The target was a bacterial SnoaL-like domain-containing protein.

Target sequence: MEFPLSPTADVTHPVRMQLEAYNAKDIDGFMRWWADDCLYFAFPDTLLAQGAEAIRERHVERFREPDLEGRLLHRLSVGNMVIDHETVRRTFPEGVGEVDVVCIYEIENGRIAKAWFKLGEKRLLER

Starting nanobody, numbered sequentially along the chain: QVQLQESGGGLVQPGGSLRLSCAASGFNINNFWISWVRQAPGEGREWVSSIFSDEFGTYYADSVKGRFTIARDNVKNTLYLLMDSLKSDDTAVYYCARGIRPRPPSSWGQGTQVTVSS

Predicted complex (target, then binder):
Amino acid sequence: MEFPLSPTADVTHPVRMQLEAYNAKDIDGFMRWWADDCLYFAFPDTLLAQGAEAIRERHVERFREPDLEGRLLHRLSVGNMVIDHETVRRTFPEGVGEVDVVCIYEIENGRIAKAWFKLGEKRLLER
Amino acid sequence: QVQLQESGGGLVQPGGSLRLSCAASGFNINNFWISWVRQAPGEGREWVSSIFSDEFGTYYADSVKGRFTIARDNVKNTLYLLMDSLKSDDTAVYYCARGIRPRPPSSWGQGTQVTVSS
């Protein structure tokens, strides 16, 4: 018996690759992993961006932040859903800070079709 | 073409209130940090307040905290600065800017004059 191994995409693959591109500040590599008609929410139901062009617009200046970093703490998946717990370093008006975030991704056809984000408390980094 | 247009400045008495508006075109304000920056006569530019979408809330310089409120209307693509308890030290040209410090803003408006004088 030999079924060829399905080229079944690891459901986490789009999420892993987009995080790698995020940390490389590679906007084109980042956008590859988002569906054209994707939806981007603040959890639970606040639409922040609709469609890939809106998501790109949202990240263009973010990727210019010199201290930008998404650090993965935990990842799990159930079916076509991936959930990441990250600490994200961002530039805020008061200085560089970090925030914990729960990122929820729905994967379709090897790309992120929907995403939800729930932010924890921000803390500023002292230097 | 990215544009920011401030309005709502004027002459006001100490203790008074004023609302500034910044109409944006050529981009969606919900996708960017947007800031109010002011410049008093003979001074450098001073950051006043910033906002970025619903994710991170609002931010204020210590000199205006508790007196000023930044808000936005995503339908009108317009940013507001609600200024209460105005003091003479608040006299300045107020600019709307796309971005946050320390990086230079990618776009600026022309400014609107606020004068607090008895």
């Amino acid at each position: 018996m030999e079924f060829p191994l399905s080229p079944t995409a690891d459901v986490t693959h789009p999420v892993r690759m987009q995080l790698e591109a995020y940390n490389a500040k590679d906007i084109d590599g980042f956008m590859r992993w988002w569906a054209d008609d994707c939806l981007y929410f603040a959890f639970p139901d606040t639409l922040l961006a609709q469609g890939a062009e809106a998501i790109r617009e949202r990240h263009v200046e973010r990727f210019r932040e010199p201290d930008l970093e998404g650090r993965l703490l935990h990842r799990l998946s159930v079916g076509n859903m991936v959930i990441d717990h990250e600490t994200v370093r961002r530039t805020f008006p008061e200085g560089v800070g970090e925030v914990d975030v729960v990122c929820i991704y729905e994967i379709e056809n090897g790309r992120i079709a929907k995403a939800w984000f729930k932010l924890g408390e921000k803390r500023l980094l002292e230097r | 073409q990215v544009q920011l247009q401030e309005s709502g400045g004027g002459l006001v008495q100490p203790g008074g209130s004023l609302r500034l508006s910044c109409a944006a075109s050529g981009f969606n304000i919900n996708n960017f940090w947007i800031s109010w920056v002011r410049q008093a006569p003979g001074e450098g530019r001073e950051w006043v307040s910033s906002i970025f979408s619903d994710e991170f809330g609002t931010y204020y310089a210590d000199s205006v905290k508790g007196r000023f409120t930044i808000a936005r209307d995503n339908v009108k693509n317009t940013l507001y600065l609600l200024m209460d308890s105005l003091k003479s030290d608040d006299t300045a040209v107020y600019y709307c800017a796309r971005g946050i410090r320390p990086r230079p803003p990618s776009s600026w408006g022309q400014g609107t004059q606020v004068t607090v004088s008895s």

Binding was never measured; all structures and outcomes described here were computed predictions.

In the first trial, there was reason to expect that p.Asp54Gly + p.Tyr59Ile + p.Arg103Val made binding far weaker than in the starting design. Binder Tyr59, in CDR2, had lain against target Pro93 and Glu94 and hydrogen-bonded to Lys122, a bond that an isoleucine side chain cannot make. Binder Asp54 had only grazed target Thr46, while Arg103 had rested on target Arg64. The variant could not be placed reliably, and the starting design remained the template, the best design so far and the basis for the next trial.

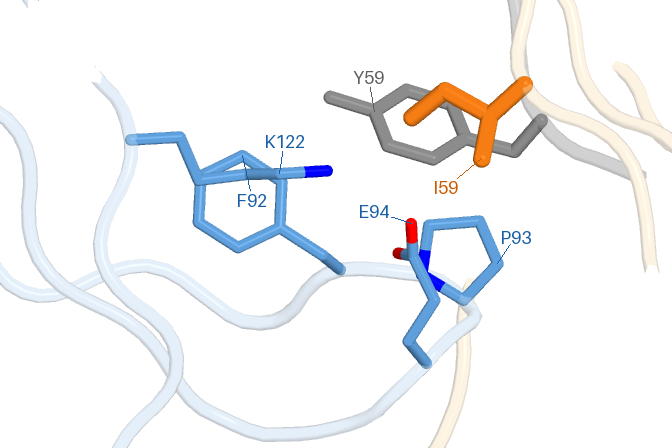
Substitution p.Tyr59Ile, with the old side chain in gray, the new in orange and target Phe92, Pro93, Glu94 and Lys122 in blue. These views use one predicted model apiece and draw its polar contacts as dashes; the text follows the consensus of the predictions, so the two can differ.

Under p.Pro102Arg, the interface was predicted to become neither stronger nor weaker. Where the CDR3 proline had hardly reached target Thr91, arginine contacted Thr91 and Gly95 and hydrogen-bonded to the Glu94 backbone. Neighboring binder Arg101 lost its bond to the target Pro93 backbone, which may have cancelled the gain. The substitution was not kept.

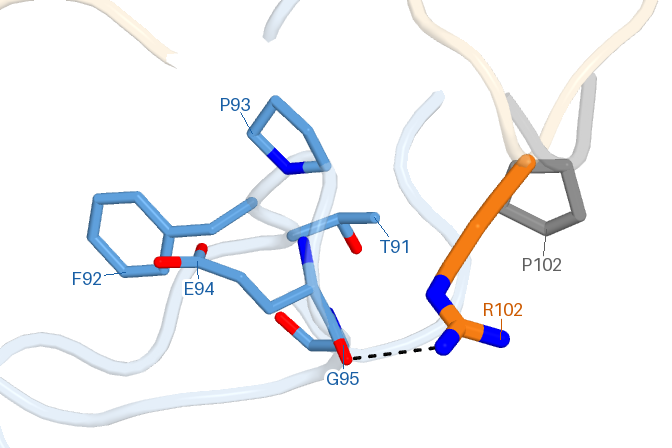
Substitution p.Pro102Arg beside target Thr91 through Gly95.

Relative to the template, p.Tyr59His weakened the predicted association. Histidine preserved the contacts with target Pro93, Glu94 and Lys122 and added a hydrogen bond to Glu94. Elsewhere, however, binder Asn30 and Asn31 lost their bonds to target Arg58, as did binder Ser106 to target Glu61. The shorter ring may have shifted the binder at the expense of that helix, and Tyr59 stayed.

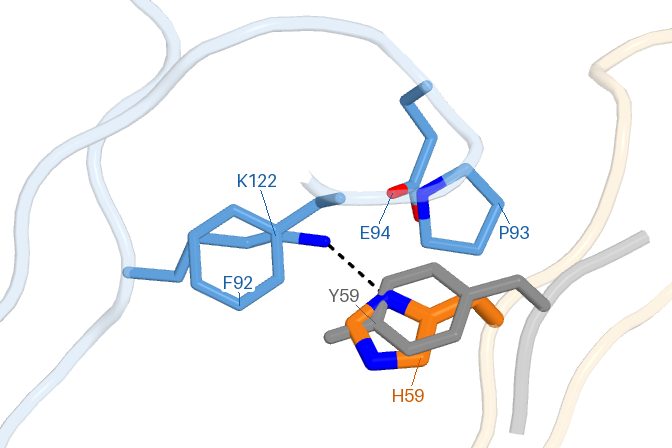
Substitution p.Tyr59His with target Pro93, Glu94 and Lys122.

There was reason to expect that p.Asn28Met + p.Phe56Tyr + p.Arg98Ala made binding much weaker. Binder Phe56 had occupied a hydrophobic patch of target Phe92, Val99 and Leu119, and binder Arg98 had formed a salt bridge with target Glu61; binder Asn28 was peripheral. Burying a hydroxyl or removing the charge pair could each have been costly, but no dependable pose emerged, and the set was dropped.

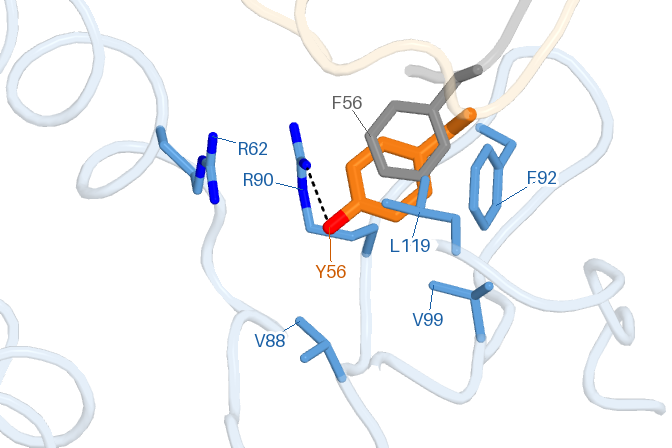
Substitution p.Phe56Tyr among target Arg90, Phe92, Val99 and Leu119.

Under p.Phe56Ser + p.Ile100Val + p.Ser106Asp, the modelled interface became far weaker. Serine removed the ring from the hydrophobic patch, and valine shortened a side chain that had covered target Thr91, Phe92 and Pro93. Aspartate put a negative charge where binder Ser106 had hydrogen-bonded to acidic target Glu61. Any of these could have contributed, as the new contacts were unresolved. The template was unchanged.

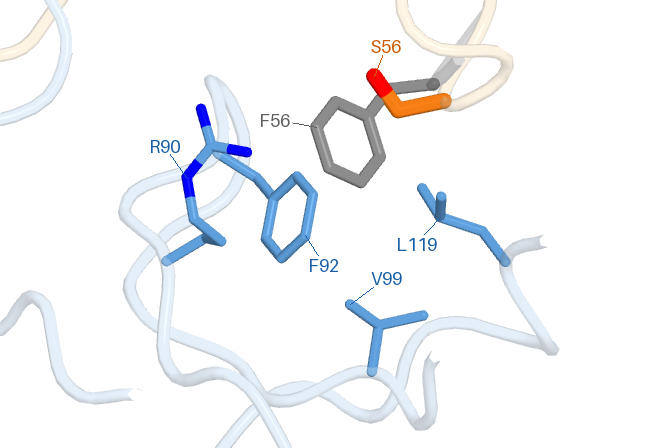
Substitution p.Phe56Ser facing target Phe92, Val99 and Leu119.

Relative to the template, p.Asn30Asp + p.Phe32Tyr + p.Phe56Trp greatly weakened the computed association and was discarded. In CDR1, the Asn30 backbone had bonded to target Arg58, and Phe32 had lain along target Glu57 and Glu61. Tryptophan may have been too bulky for the hydrophobic patch, although the uncertain pose and the accompanying changes left the cause open.

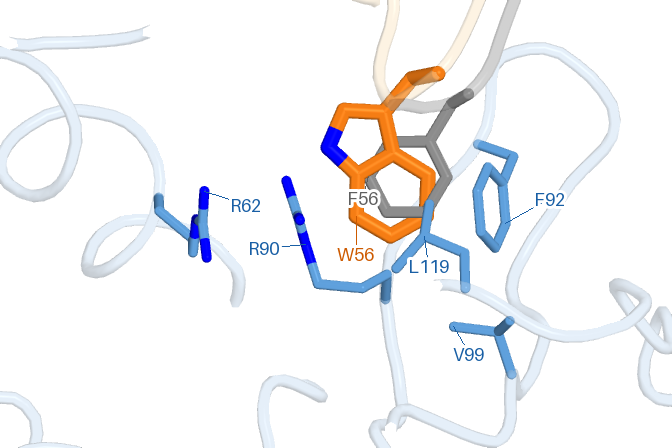
Substitution p.Phe56Trp near target Arg62, Phe92, Val99 and Leu119.

There was reason to expect that p.Gly99Arg + p.Arg101Asn + p.Arg103Tyr made binding weaker. Replacing binder Arg103 removed a positive charge from beside target Arg64, which should have eased repulsion. Yet the set also replaced binder Arg101, which had bonded to the target Pro93 backbone, and put a large residue in place of a flexible glycine near target Glu61. No convincing arrangement was found, and the template stood.

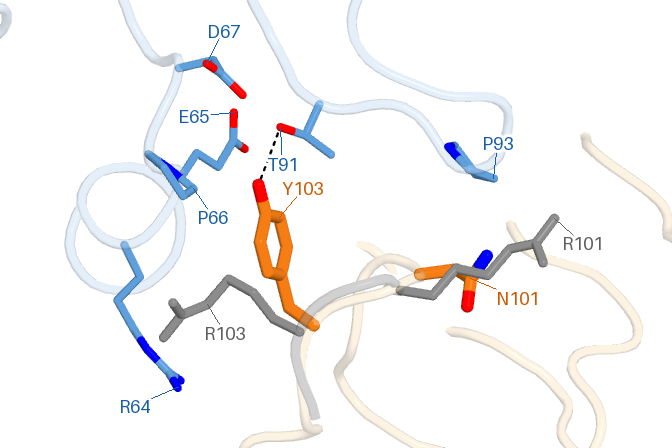
Substitutions p.Arg101Asn + p.Arg103Tyr with target Arg64, Glu65, Thr91 and Pro93.

Under p.Asn31Tyr + p.Pro102Arg + p.Arg103Ile, the interface was predicted to become stronger. Binder Tyr31 exchanged hydrogen bonds to target Glu57 and Arg58 for broader packing across Ala49, Ala54, Glu57 and Arg58. Binder Ile103 settled against target Glu65, Pro66 and Thr91, ending the like-charge pairing with Arg64, which now bonded to the binder's Pro104 backbone. Binder Arg102 engaged the backbone of target Pro93 and Glu94.

Binder Asn30, Phe56 and Arg101 lost interactions with target Arg58, Val99 and Pro93, respectively. Because p.Pro102Arg alone had been neutral, the added packing or charge relief probably mattered, though neither was isolated. This variant became the template.

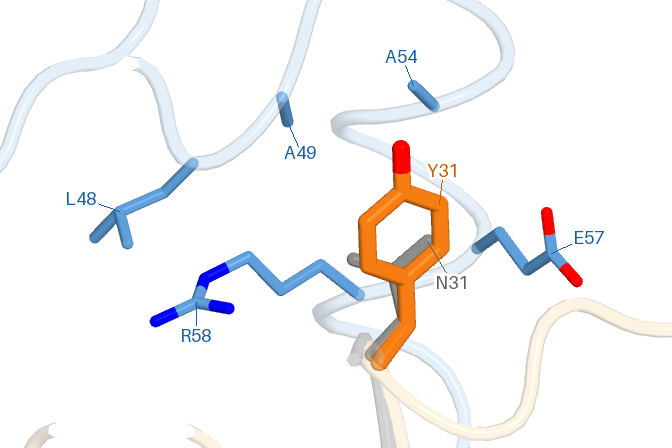
Substitution p.Asn31Tyr against target Ala49, Ala54, Glu57 and Arg58.

Relative to the new template, p.Phe32Tyr did not appreciably alter the predicted association. The ring still lay on target Glu57, Val60 and Glu61, and its hydroxyl added a hydrogen bond to Glu57. That bond may only have repaid the cost of displacing water, and the substitution was not adopted.

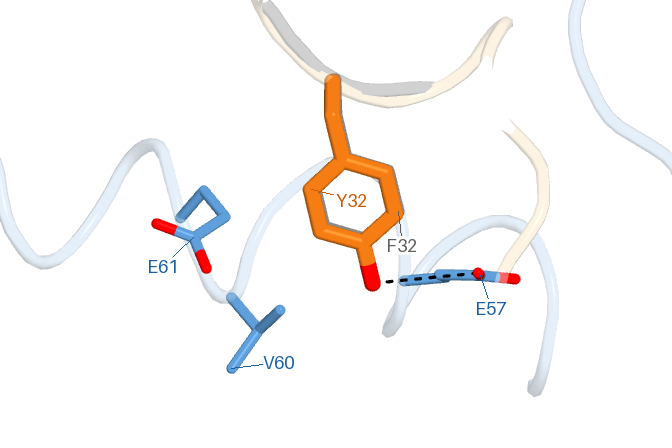
Substitution p.Phe32Tyr alongside target Glu57, Val60 and Glu61.

There was reason to expect that p.Tyr31Trp + p.Arg98Phe + p.Pro105Asn made binding far weaker. The set enlarged the ring facing target Ala49 and Ala54, abolished the salt bridge to Glu61, and removed a binder proline that had made little contact but may have shaped CDR3. Without a reliable pose, these explanations could not be separated. The template was retained.

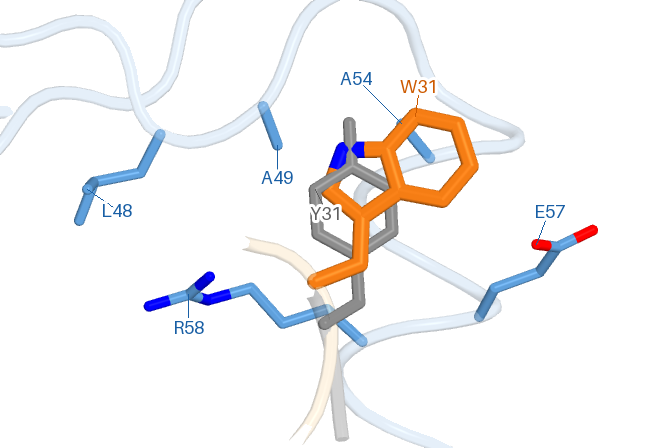
Substitution p.Tyr31Trp beside target Ala49, Ala54, Glu57 and Arg58.

Under p.Asn28Lys + p.Tyr31Arg + p.Ile100Trp, the computed interface became much weaker, and the set was rejected. Binder Asn28 had bonded to target Glu57 through its backbone, which lysine could in principle also do. Arginine at position 31 risked repelling target Arg58, and tryptophan risked crowding target Thr91 to Pro93, but the placement was too uncertain to confirm either.

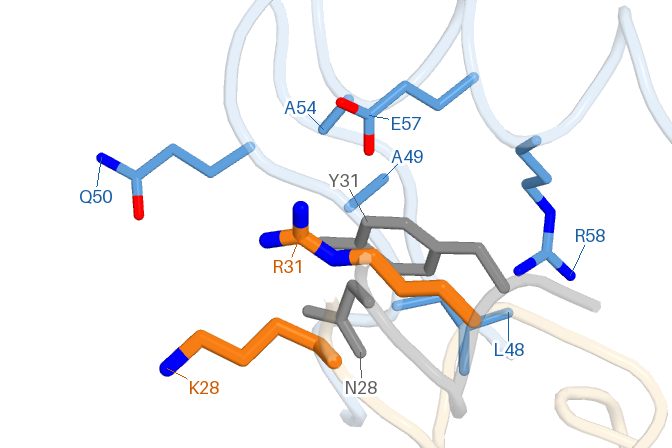
Substitutions p.Asn28Lys + p.Tyr31Arg near target Ala49, Ala54, Glu57 and Arg58.

Relative to the template, p.Phe27Met + p.Phe32Tyr + p.Ile100Asn strengthened the modelled association. Binder Asn100 gave up the isoleucine's packing with target Thr91 and Phe92, stayed against Pro93 and hydrogen-bonded to the Thr91 backbone. Binder Tyr32 again bonded to target Glu57, which Met27, like its predecessor, only brushed. Binder Arg102 gained packing with target Pro93, while binder Ile103 left target Pro66. Since p.Phe32Tyr alone had been neutral, the new backbone bond was a plausible but unproven source of the gain. All three substitutions were carried forward.

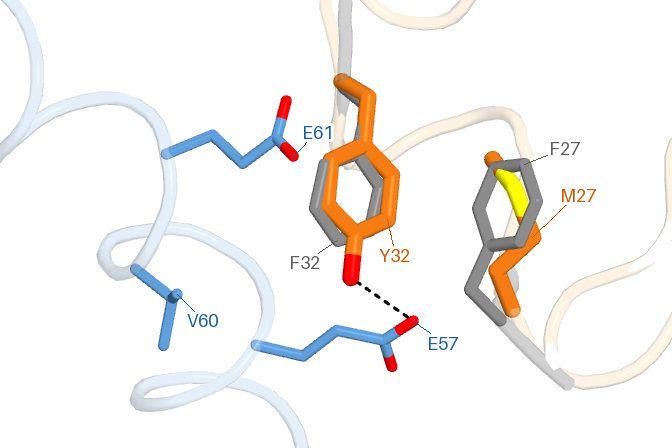
Substitutions p.Phe27Met + p.Phe32Tyr with target Glu57, Val60 and Glu61.

There was reason to expect that p.Phe52Tyr made binding stronger. The CDR2 phenylalanine had sat at the edge of contact with target Arg58, Arg62 and Arg90. The added hydroxyl hydrogen-bonded to Arg62, apparently giving the ring a useful polar tip in these charged surroundings without disturbing other contacts. Tyr52 entered the template.

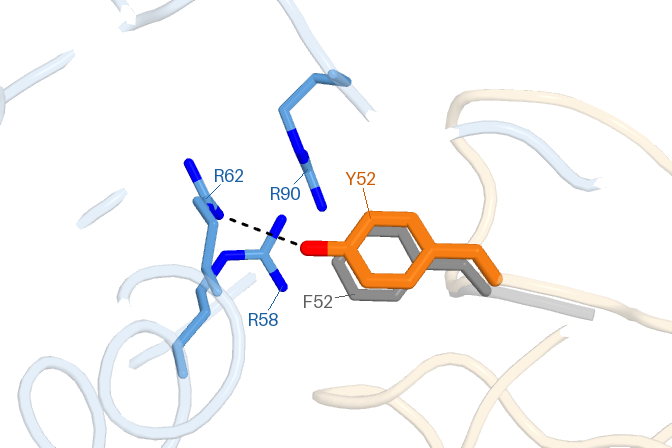
Substitution p.Phe52Tyr among target Arg58, Arg62 and Arg90.

Under p.Asn100Gly, the interface was predicted to become weaker. Glycine lost both the bond to the target Thr91 backbone and the packing on Pro93, and may also have loosened CDR3. A backbone bond from binder Pro104 to target Arg64 evidently did not compensate, so Asn100 was kept.

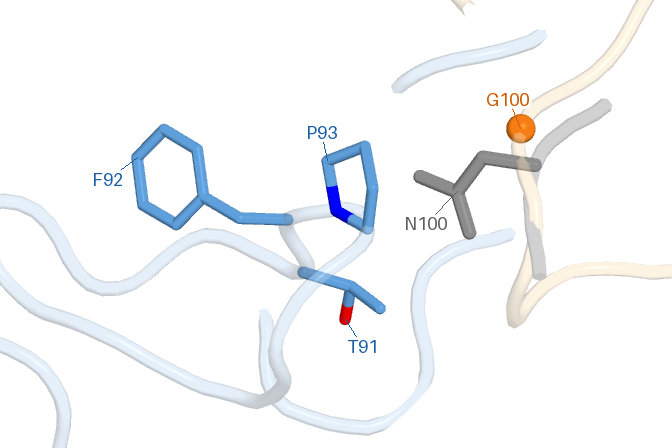
Substitution p.Asn100Gly beside target Thr91, Phe92 and Pro93.

Relative to the template, p.Arg98His + p.Arg102Lys + p.Arg103's successor substitution p.Ile103Thr sharply weakened the predicted association. Binder His98 held target Glu61 by a hydrogen bond in place of the salt bridge. Binder Lys102 touched target Thr91 and Pro93 but lacked arginine's bonds to the loop backbone, suggesting that charge alone could not replace the guanidinium group. Binder Thr103 made no lasting contact. Binder Ser106 also lost its bond to target Glu61, and binder Phe56 its since-restored contact with target Val99. None of the substitutions was kept.

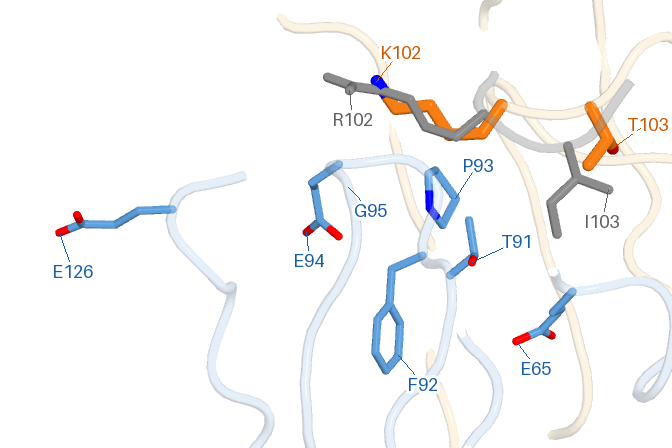
Substitutions p.Arg102Lys + p.Ile103Thr with target Glu65 and Thr91 through Gly95.

There was reason to expect that p.Phe56Gly + p.Tyr59Glu + p.Ser106His made binding far weaker. Glycine offered nothing to the hydrophobic patch, glutamate brought a like charge toward target Glu94, and histidine added bulk beside target Glu61. These liabilities were inferred from the earlier contacts, since the variant had no trustworthy pose. The template was unchanged.

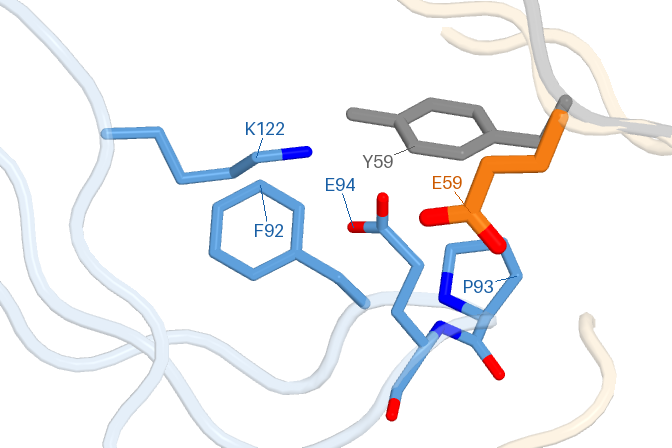
Substitution p.Tyr59Glu laid onto the earlier design's pose, with target Pro93, Glu94 and Lys122.

Under p.Ser106Thr, the modelled interface became neither stronger nor weaker. Threonine preserved the hydrogen bond to target Glu61 and added packing against Glu61 and Arg64. The extra methyl group seemed tolerated without clear benefit, and Ser106 remained.

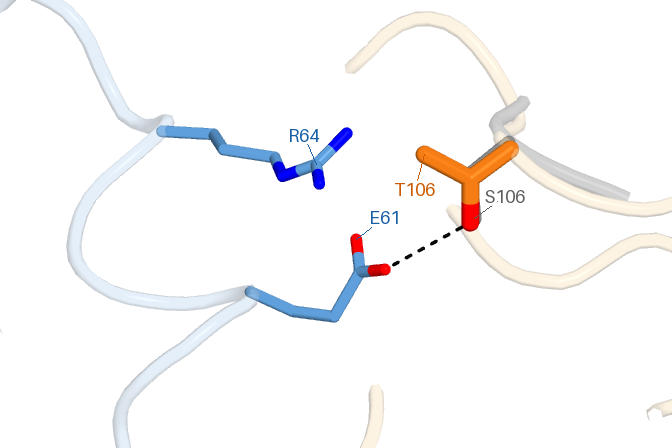
Substitution p.Ser106Thr next to target Glu61 and Arg64.

The best design overall carried p.Phe27Met + p.Asn31Tyr + p.Phe32Tyr + p.Phe52Tyr + p.Ile100Asn + p.Pro102Arg + p.Arg103Ile. Its interface was modelled with confidence, and it was predicted to bind far more strongly than the starting nanobody.

Final sequence: QVQLQESGGGLVQPGGSLRLSCAASGMNINYYWISWVRQAPGEGREWVSSIYSDEFGTYYADSVKGRFTIARDNVKNTLYLLMDSLKSDDTAVYYCARGNRRIPPSSWGQGTQVTVSS

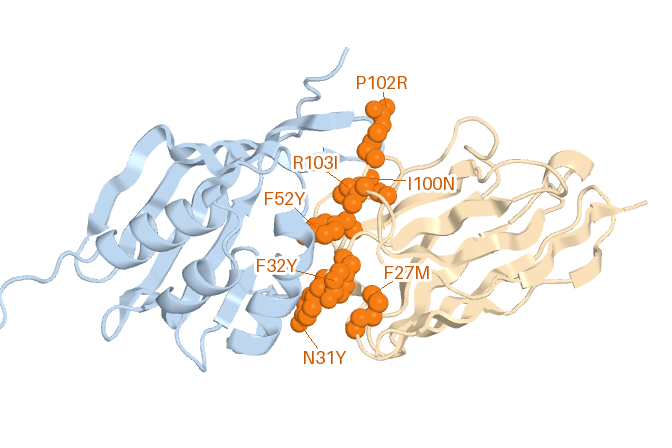
The final complex, with the target in pale blue, the binder in pale orange and side chains that differ from the start as orange spheres.

Overall, the predictions favored a binder that engaged both the target's Ala54 to Arg62 helix and its Thr91 to Gly95 segment. Along the helix, they favored aromatic packing from binder Tyr31 and either phenylalanine or tyrosine at 32, a Tyr52 hydroxyl for target Arg62, and Arg98 with a small hydroxyl residue at 106 for target Glu61. Around target Pro93, they favored the rings of binder Trp33, Trp47 and Tyr59, with Asn100 and Arg102 bonding to the target backbone and an uncharged Ile103 nearby. Binder Phe56 covered target Phe92, Val99 and Leu119.

The predictions argued directly against histidine at binder position 59 and glycine at 100. Every set that replaced binder Phe56 or Arg98 fared far worse, so both appeared worth preserving, although neither was changed alone. Added hydrogen bonds did not always help, particularly when existing ones were lost.